User: The target is a response regulator transcription factor from Ferrovibrio, possibly just one domain: MDVSSPKAVIGVIDDDELVRDSLKALLETRHYAVIDFGSGREFLDTEASGKAGGRGGIACLLLDIHMPDMTGMELLTLLRRRGDRTPVILITGRGDAALQSQAQALGAPLLDKPVASPALFAAIEKALA
The starting design is a 63-residue minibinder: SEEELREALKQFKAKLFEYLQYVQGNGGPDLKMLEELRQELAGMLKENPDNKEIKSLWEKVFN

The predicted pose of the binder on its target:
């Protein structure tokens, strides 16, 4: 597969600046372009300007669940309620059966931390297929 | 070499992500992995002592 341009644009939403910055770099080593956000509100504000989502460029969202103010599950719920079907991969350090059921109902796979790089990229490739 | 430094920092940050995931999953740092990251970034800082991105990253990760 020839990659003369980025494979896709991935959105990363995580309130931890170091995790977010390092994940961006990891994705870029595999030829993805990345747009990152420090909060669900920041993502929503950018989307209101017409730049977020698959039509504005983001093909898949990597979404941390446990964030202050607006959780990743709350953001995903909001997006789905308004008909946004952008692929989402949820990431959690504290998965349980209730969280897994909620993620399944919203159509988003849930990855438990620690997220191994092969599992992350496999989930992304599946989401983009 | 600004391009070489940019690539080296990208590769370092990718390794850092994997380390951070390891720490979160195992409930604590791995001293060998951490020292390897420290040595790598220290080398970059030595060769680029005024680089603000390297300094900032050093402070966030090791301080």
């Amino acid at each position: 597969m020839d990659v003369s341009s980025p494979k896709a644009v991935i959105g990363v939403i995580d309130d931890d600046e170091l995790v977010r910055d390092s994940l961006k770099a990891l994705l870029e080593t595999r030829h993805y372009a990345v747009i990152d956000f420090g909060s669900g509100r920041e993502f929503l504000d950018t989307e209101a300007s017409g730049k977020a989502g698959g039509r504005g460029g983001i093909a898949c969202l990597l979404l941390d669940i446990h964030m202050p103010d607006m959780t990743g599950m709350e953001l995903l719920t909001l997006l789905r309620r308004r008909g946004d079907r952008t692929p989402v991969i949820l990431i959690t350090g504290r998965g349980d059966a209730a969280l897994q059921s909620q993620a399944q109902a919203l159509g988003a796979p849930l990855l438990d931390k620690p997220v191994a790089s092969p599992a992350l990229f496999a989930a992304i490739e599946k989401a983009l297929a | 070499s600004e391009e070489e430094l940019r690539e080296a920092l990208k590769q370092f940050k990718a390794k850092l992500f994997e380390y951070l995931q390891y720490v979160q999953g195992n409930g604590g740092p791995d001293l060998k992995m951490l020292e390897e990251l420290r040595q790598e970034l220290a080398g970059m800082l030595k060769e680029n002592p005024d680089n603000k991105e390297i300094k900032s990253l050093w402070e966030k990760v090791f301080n």
How does it sit?

Expert: All structures and binding outcomes here are computed, not measured. The binder's first helix lies along a target helix. Binder Leu16 and Leu20 meet target Leu18, while binder Phe17 rests against target Ser22, Leu23 and Leu26. Binder Lys13 forms a salt bridge with target Asp21, and binder Lys60, on the third helix, forms another with target Glu17.

User: Does substituting binder Leu20 to Phe, Tyr22 to Glu, Leu57 to Tyr and Lys60 to Ala cost any binding?

Expert: Yes, a predicted loss. Binder Phe20 keeps leucine's partners and Tyr57 hydrogen-bonds to target Asp21, but Ala60 cannot form the salt bridge. The binder also shifts, and its Leu16 and Val61 leave target Leu18. The starting design remains the incumbent.

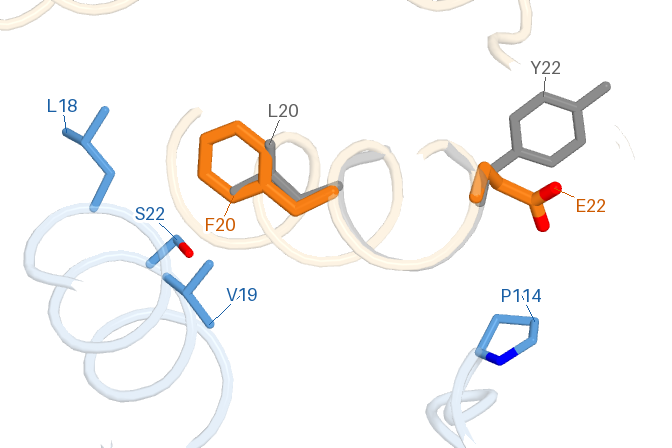
Binder Leu20 to Phe and Tyr22 to Glu by target Leu18, Val19 and Pro114, with old side chains gray, new ones orange and target residues blue. The close-ups each come from a single predicted structure, whose polar contacts are dashed; a bond that most other predictions lack is treated as absent in the text.

User: Is Lys10 to Arg, Phe17 to Val and Gly25 to Ala an upgrade?

Expert: No, a large predicted downgrade, with no reliable placement on the target. Valine may be too short to replace the binder's Phe17 ring against target Leu23 and Leu26.

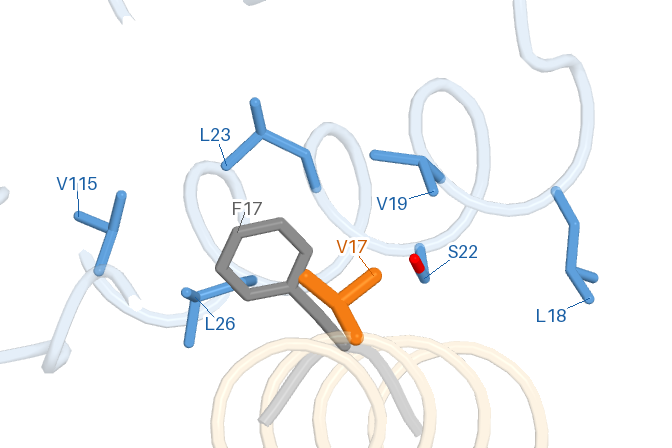
Binder Phe17 to Val, overlaid on the earlier pose, near target Leu23 and Leu26.

User: Could Ala14 to Glu, Phe17 to Leu, Leu20 to Val and Val61 to Ser weaken the interaction?

Expert: Yes, it is predicted to weaken greatly, leaving the binding arrangement uncertain. Binder Glu14 would bring charge beside target Leu26, and the other substitutions shrink hydrophobic side chains at the interface. Any of them could contribute.

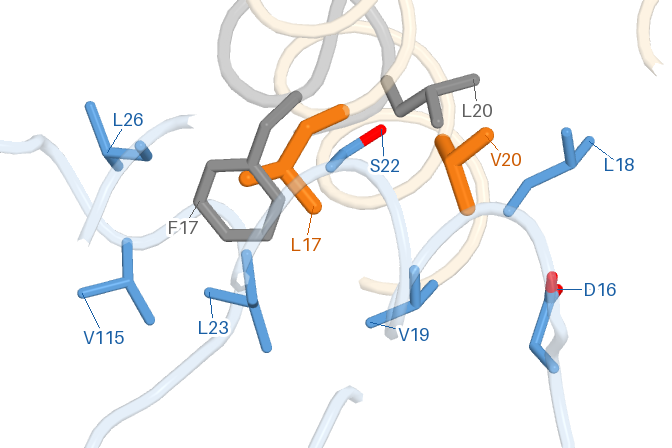
Binder Phe17 to Leu and Leu20 to Val near target Leu18, Val19 and Leu23.

User: Which binds more tightly, the incumbent or a mutant with Phe17 to Trp, Gly25 to Ala, Asn26 to Tyr and Met44 to Leu?

Expert: The mutant, by prediction, so it becomes the incumbent. Binder Trp17 keeps phenylalanine's contacts and also reaches target Val115 and Leu120, suggesting that the larger ring fills this hydrophobic patch better. Binder Ala25 now meets target Lys113, and Tyr26 lies against target Pro114, while binder Leu44 stays off the interface. The substitutions arrive together, so none earns sole credit.

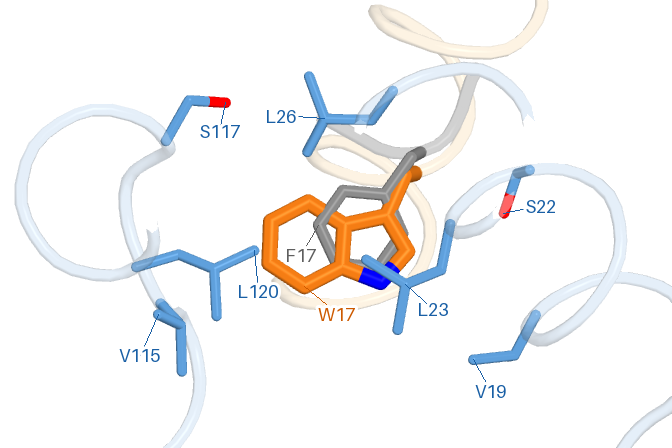
Binder Phe17 to Trp among target Leu23, Leu26, Val115 and Leu120.

User: If the binder carried Leu5 to Lys, Trp17 to Tyr, Tyr26 to Pro and Arg38 to Lys, would binding get stronger?

Expert: No, it is expected to weaken sharply. Binder Tyr17 falls short of target Val115 and Leu120, and binder Pro26 gives up target Pro114. Proline may also disturb the first helix. Binder positions 5 and 38 make no lasting contact either way.

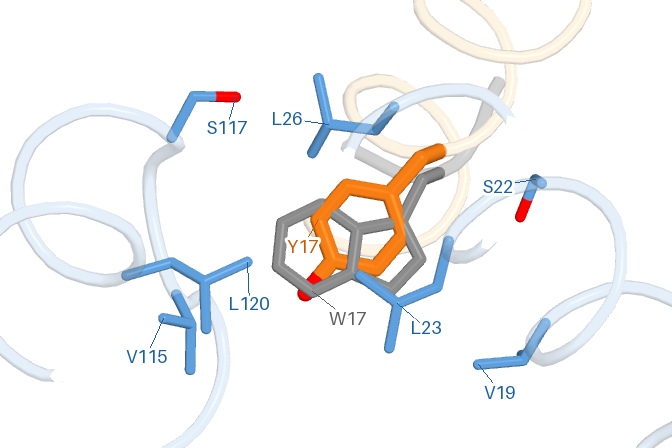
Binder Trp17 to Tyr near target Leu23, Val115 and Leu120.

User: Does Leu16 to Lys, Glu18 to Thr, Tyr26 to Ile and Lys60 to Glu strengthen or weaken the complex?

Expert: It weakens the modelled complex severely, and no dependable pose emerges. Binder Lys16 would put charge against target Leu18, and binder Glu60 would face target Glu17 with like charge. Binder Glu18's hydrogen bond to target Ser117 and Tyr26's ring contact are also at risk.

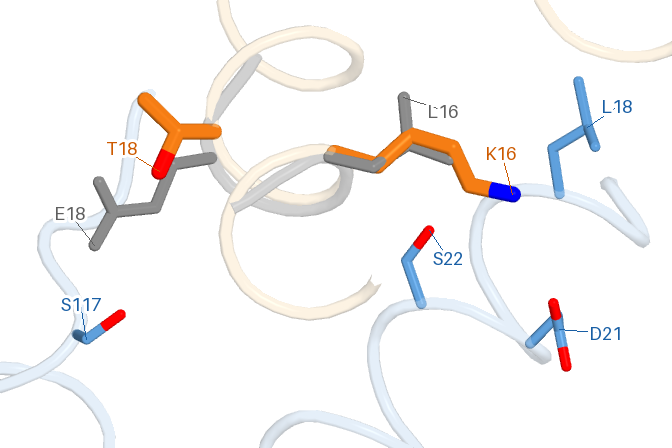
Binder Leu16 to Lys and Glu18 to Thr near target Leu18, Ser22 and Ser117.

User: Do Gly28 to His, Gly43 to Pro and Lys60 to Arg cost us anything?

Expert: No, predicted binding improves, making this the incumbent. Like lysine, binder Arg60 pairs with target Glu17 and leans on target Leu18. Binder His28 and Pro43 have no stable target contact, and binder Val61 loosens from Leu18. Arginine's broader charged group might suit the glutamate, but the contacts don't explain the gain.

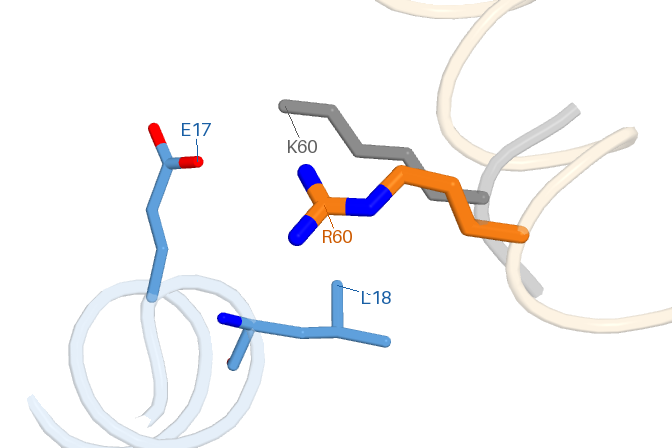
Binder Lys60 to Arg beside target Glu17 and Leu18.

User: Is Trp17 to Ile, Glu18 to Thr, Leu20 to Tyr and Ala25 to Tyr an upgrade?

Expert: No, a steep predicted downgrade, without a trustworthy pose. Binder Ile17 probably cannot cover tryptophan's patch, while tyrosines at binder positions 20 and 25 may crowd the target where smaller side chains fit.

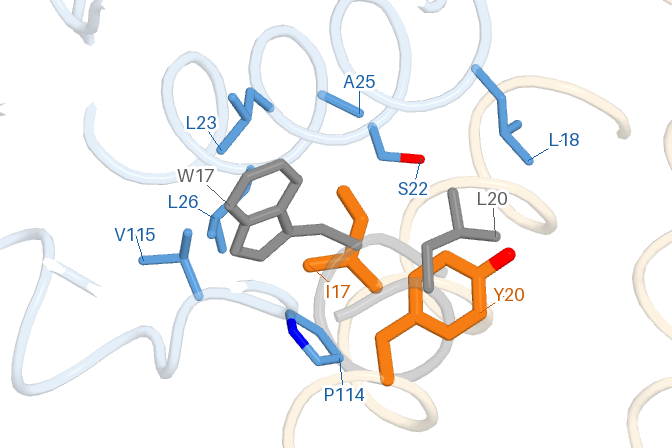
Binder Trp17 to Ile and Leu20 to Tyr near target Leu18, Leu23 and Leu26.

User: Could Leu20 to Phe, Gln21 to Asn, Tyr26 to Glu and Leu57 to Asn weaken the interaction?

Expert: Yes, substantially, according to the prediction. Binder Asn21 gains a hydrogen bond to target Val115's backbone, but binder Glu26 loses target Pro114. Binder Phe20 extends to target Ser22 while binder Leu16 loses both Leu18 and Ser22. Leu16 also came away in the earlier Phe20 mutant, so the ring may displace its neighbor.

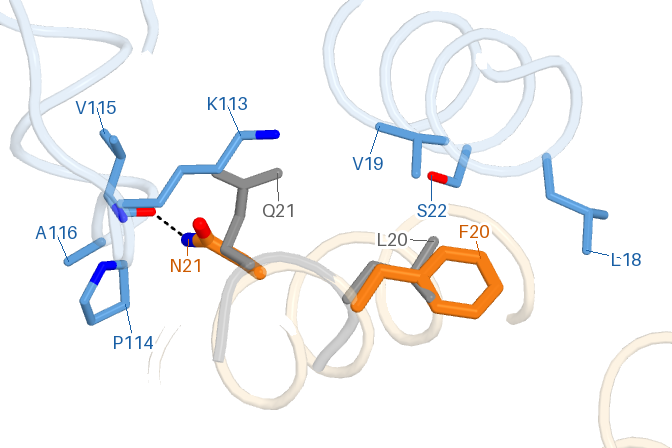
Binder Gln21 to Asn and Leu20 to Phe near target Leu18, Ser22 and Val115.

User: Compare Leu20 to Lys, Gln24 to Phe and Val61 to Arg with the incumbent: which binds more tightly?

Expert: The incumbent, by a wide predicted margin; the mutant finds no convincing position. Binder Lys20 would place charge against hydrophobic target Leu18 and Val19, and Phe24 cannot keep the hydrogen bond from binder Gln24 to target Lys113.

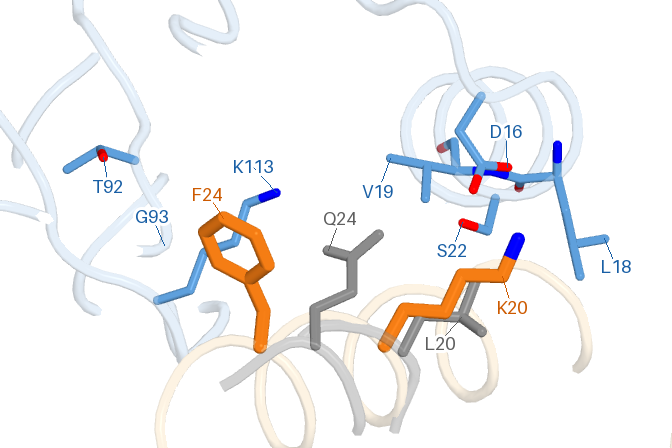
Binder Gln24 to Phe and Leu20 to Lys, overlaid on the earlier pose, near target Leu18, Val19 and Lys113.

User: With Ala14 to Val, Leu20 to Tyr and Val61 to Tyr, would binding get stronger?

Expert: No, it should become much weaker in the model. Binder Tyr20 keeps leucine's partners and Tyr61 hydrogen-bonds to target Ser22's backbone, but the binder moves. Its residue 14 trades target Leu26 for Ser117, and its Lys10 leaves target Ala25 and Glu28. The added bulk may force a poorer fit.

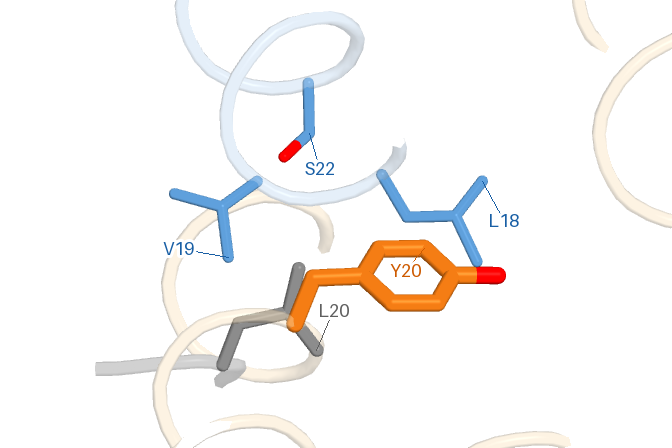
Binder Leu20 to Tyr beside target Leu18, Val19 and Ser22.

User: Does Gln39 to Lys, Lys52 to Glu and Leu57 to Ile strengthen or weaken the complex?

Expert: Neither; predicted binding is about the same, and the incumbent stays. Binder positions 39 and 52 lie off the interface, and Ile57 only grazes target Leu18, as leucine does.

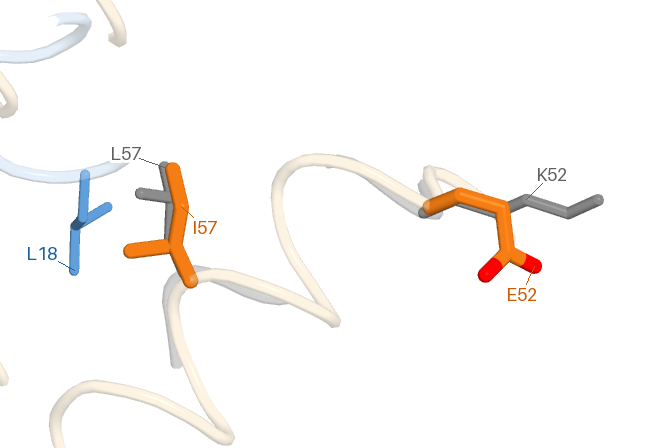
Binder Leu57 to Ile and Lys52 to Glu, shown with target Leu18.

User: Is there a binding cost to Lys10 to Glu, Glu53 to Arg and Leu57 to Ala?

Expert: Yes, a heavy predicted one. Binder Glu10 keeps target Thr29 but loses Ala25 and Glu28, perhaps repelled by the latter. Binder Arg53 removes a like charge near target Asp21, yet binder Lys13's salt bridge to that aspartate disappears. Binder Ala57 and Leu16 both lose target Leu18.

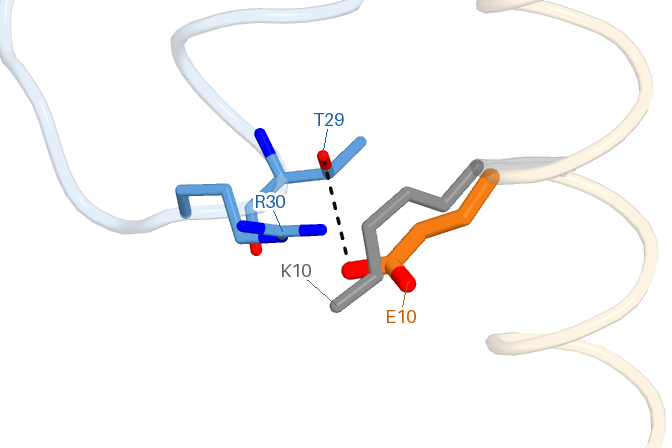
Binder Lys10 to Glu near target Thr29 and Arg30, with the old binder overlaid on the new pose.

User: Is Gln11 to Glu, Glu18 to Tyr and Glu53 to Gly an upgrade?

Expert: No, more of a predicted sidegrade, so it isn't kept. Binder Tyr18 exchanges the hydrogen bond with target Ser117 for packing against target Pro114, Val115 and Ala116, while binder Ala25 slips off Pro114. Binder Gly53 removes the like charge near target Asp21. Gains and losses may cancel.

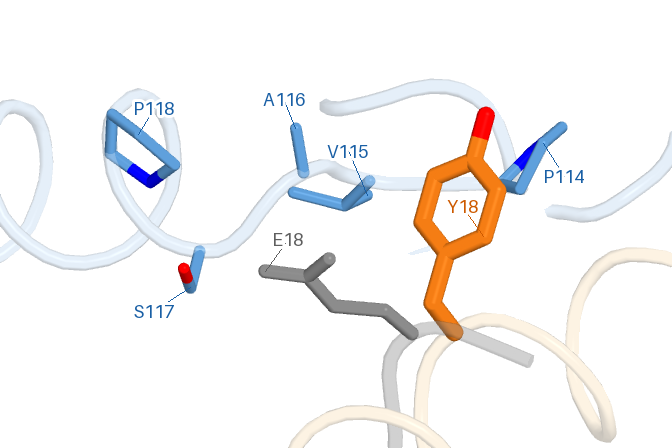
Binder Glu18 to Tyr along target Pro114, Val115, Ala116 and Ser117.

User: Could Trp17 to Phe, Ala25 to Gly, Pro43 to Ala and Ser56 to Ala weaken the interaction?

Expert: Yes, weaker binding is predicted. Binder Phe17 misses target Leu120, and binder Gly25 only brushes target Lys113 and Pro114. Binder positions 43 and 56 stay clear of the target. This supports tryptophan and alanine contributing, without separating their effects.

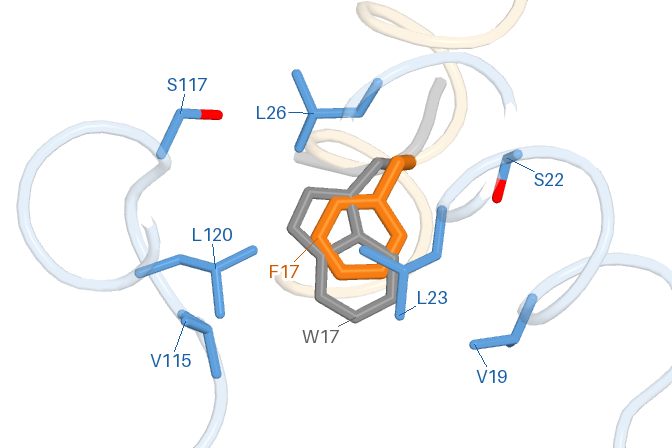
Binder Trp17 to Phe near target Val19, Leu23 and Leu120.

User: Which binds more tightly, the incumbent or a mutant with Ala25 to Leu, Leu57 to Val and Arg60 to Asn?

Expert: The incumbent is predicted to be far tighter. Binder Leu25 additionally reaches target Gly93, but neutral Asn60 drops the salt bridge to target Glu17. Binder Leu16 and Val57 leave target Leu18, and binder Glu18 loses its hydrogen bond.

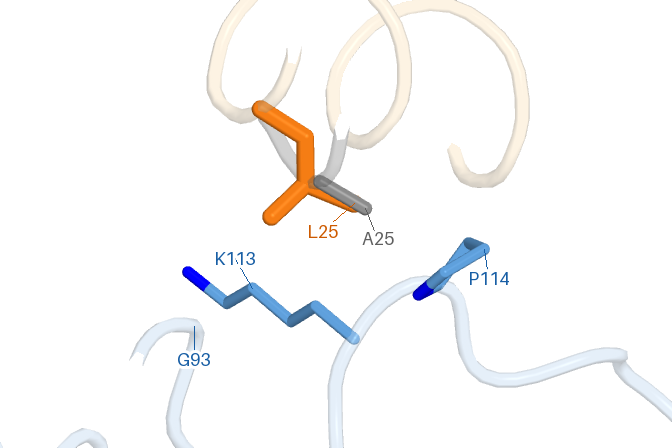
Binder Ala25 to Leu beside target Gly93, Lys113 and Pro114.

User: Which design comes out best overall?

Expert: The one carrying Phe17 to Trp, Gly25 to Ala, Asn26 to Tyr, Gly28 to His, Gly43 to Pro, Met44 to Leu and Lys60 to Arg. Its interface is confidently modelled, and its predicted binding is far better than at the start.
Its sequence is: SEEELREALKQFKAKLWEYLQYVQAYGHPDLKMLEELRQELAPLLKENPDNKEIKSLWERVFN

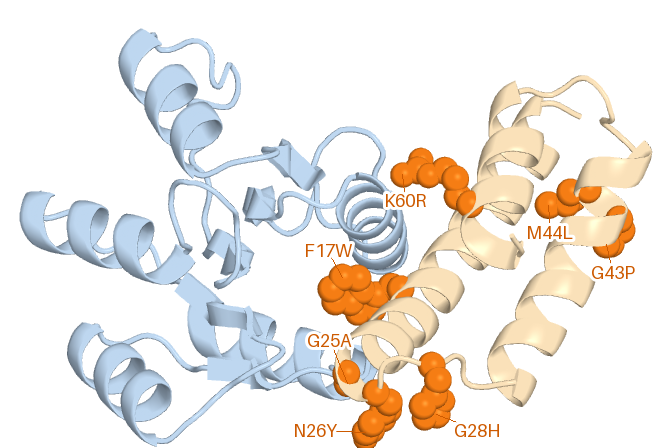
The final complex, with target pale blue, binder pale orange and side chains differing from the start as orange spheres.

User: What does this target want from a binder?

Expert: The predictions favor a large aromatic at binder position 17, preferably tryptophan, spanning target Val19, Leu23, Leu26 and Leu120. They favor leucines at binder 16 and 20 over target Leu18, alanines at binder 14 and 25, and tyrosine at binder 26 against target Pro114. Around this core, they favor lysine at binder 10 and 13, near target Glu28 and Asp21, arginine at binder 60 facing target Glu17, and glutamine at binder 24 for target Lys113. Binder 18 appears to accept glutamate or tyrosine.

The choices to avoid are smaller side chains at binder 17, rings or charge at 20, bulk at 14 or 25, and loss of positive charge at 10 or 60. Because every mutant combines substitutions, these preferences remain inferences. New contacts repeatedly come with worse predicted binding when binder Leu16 lifts away or the pose shifts, so the models favor additions that preserve the existing fit.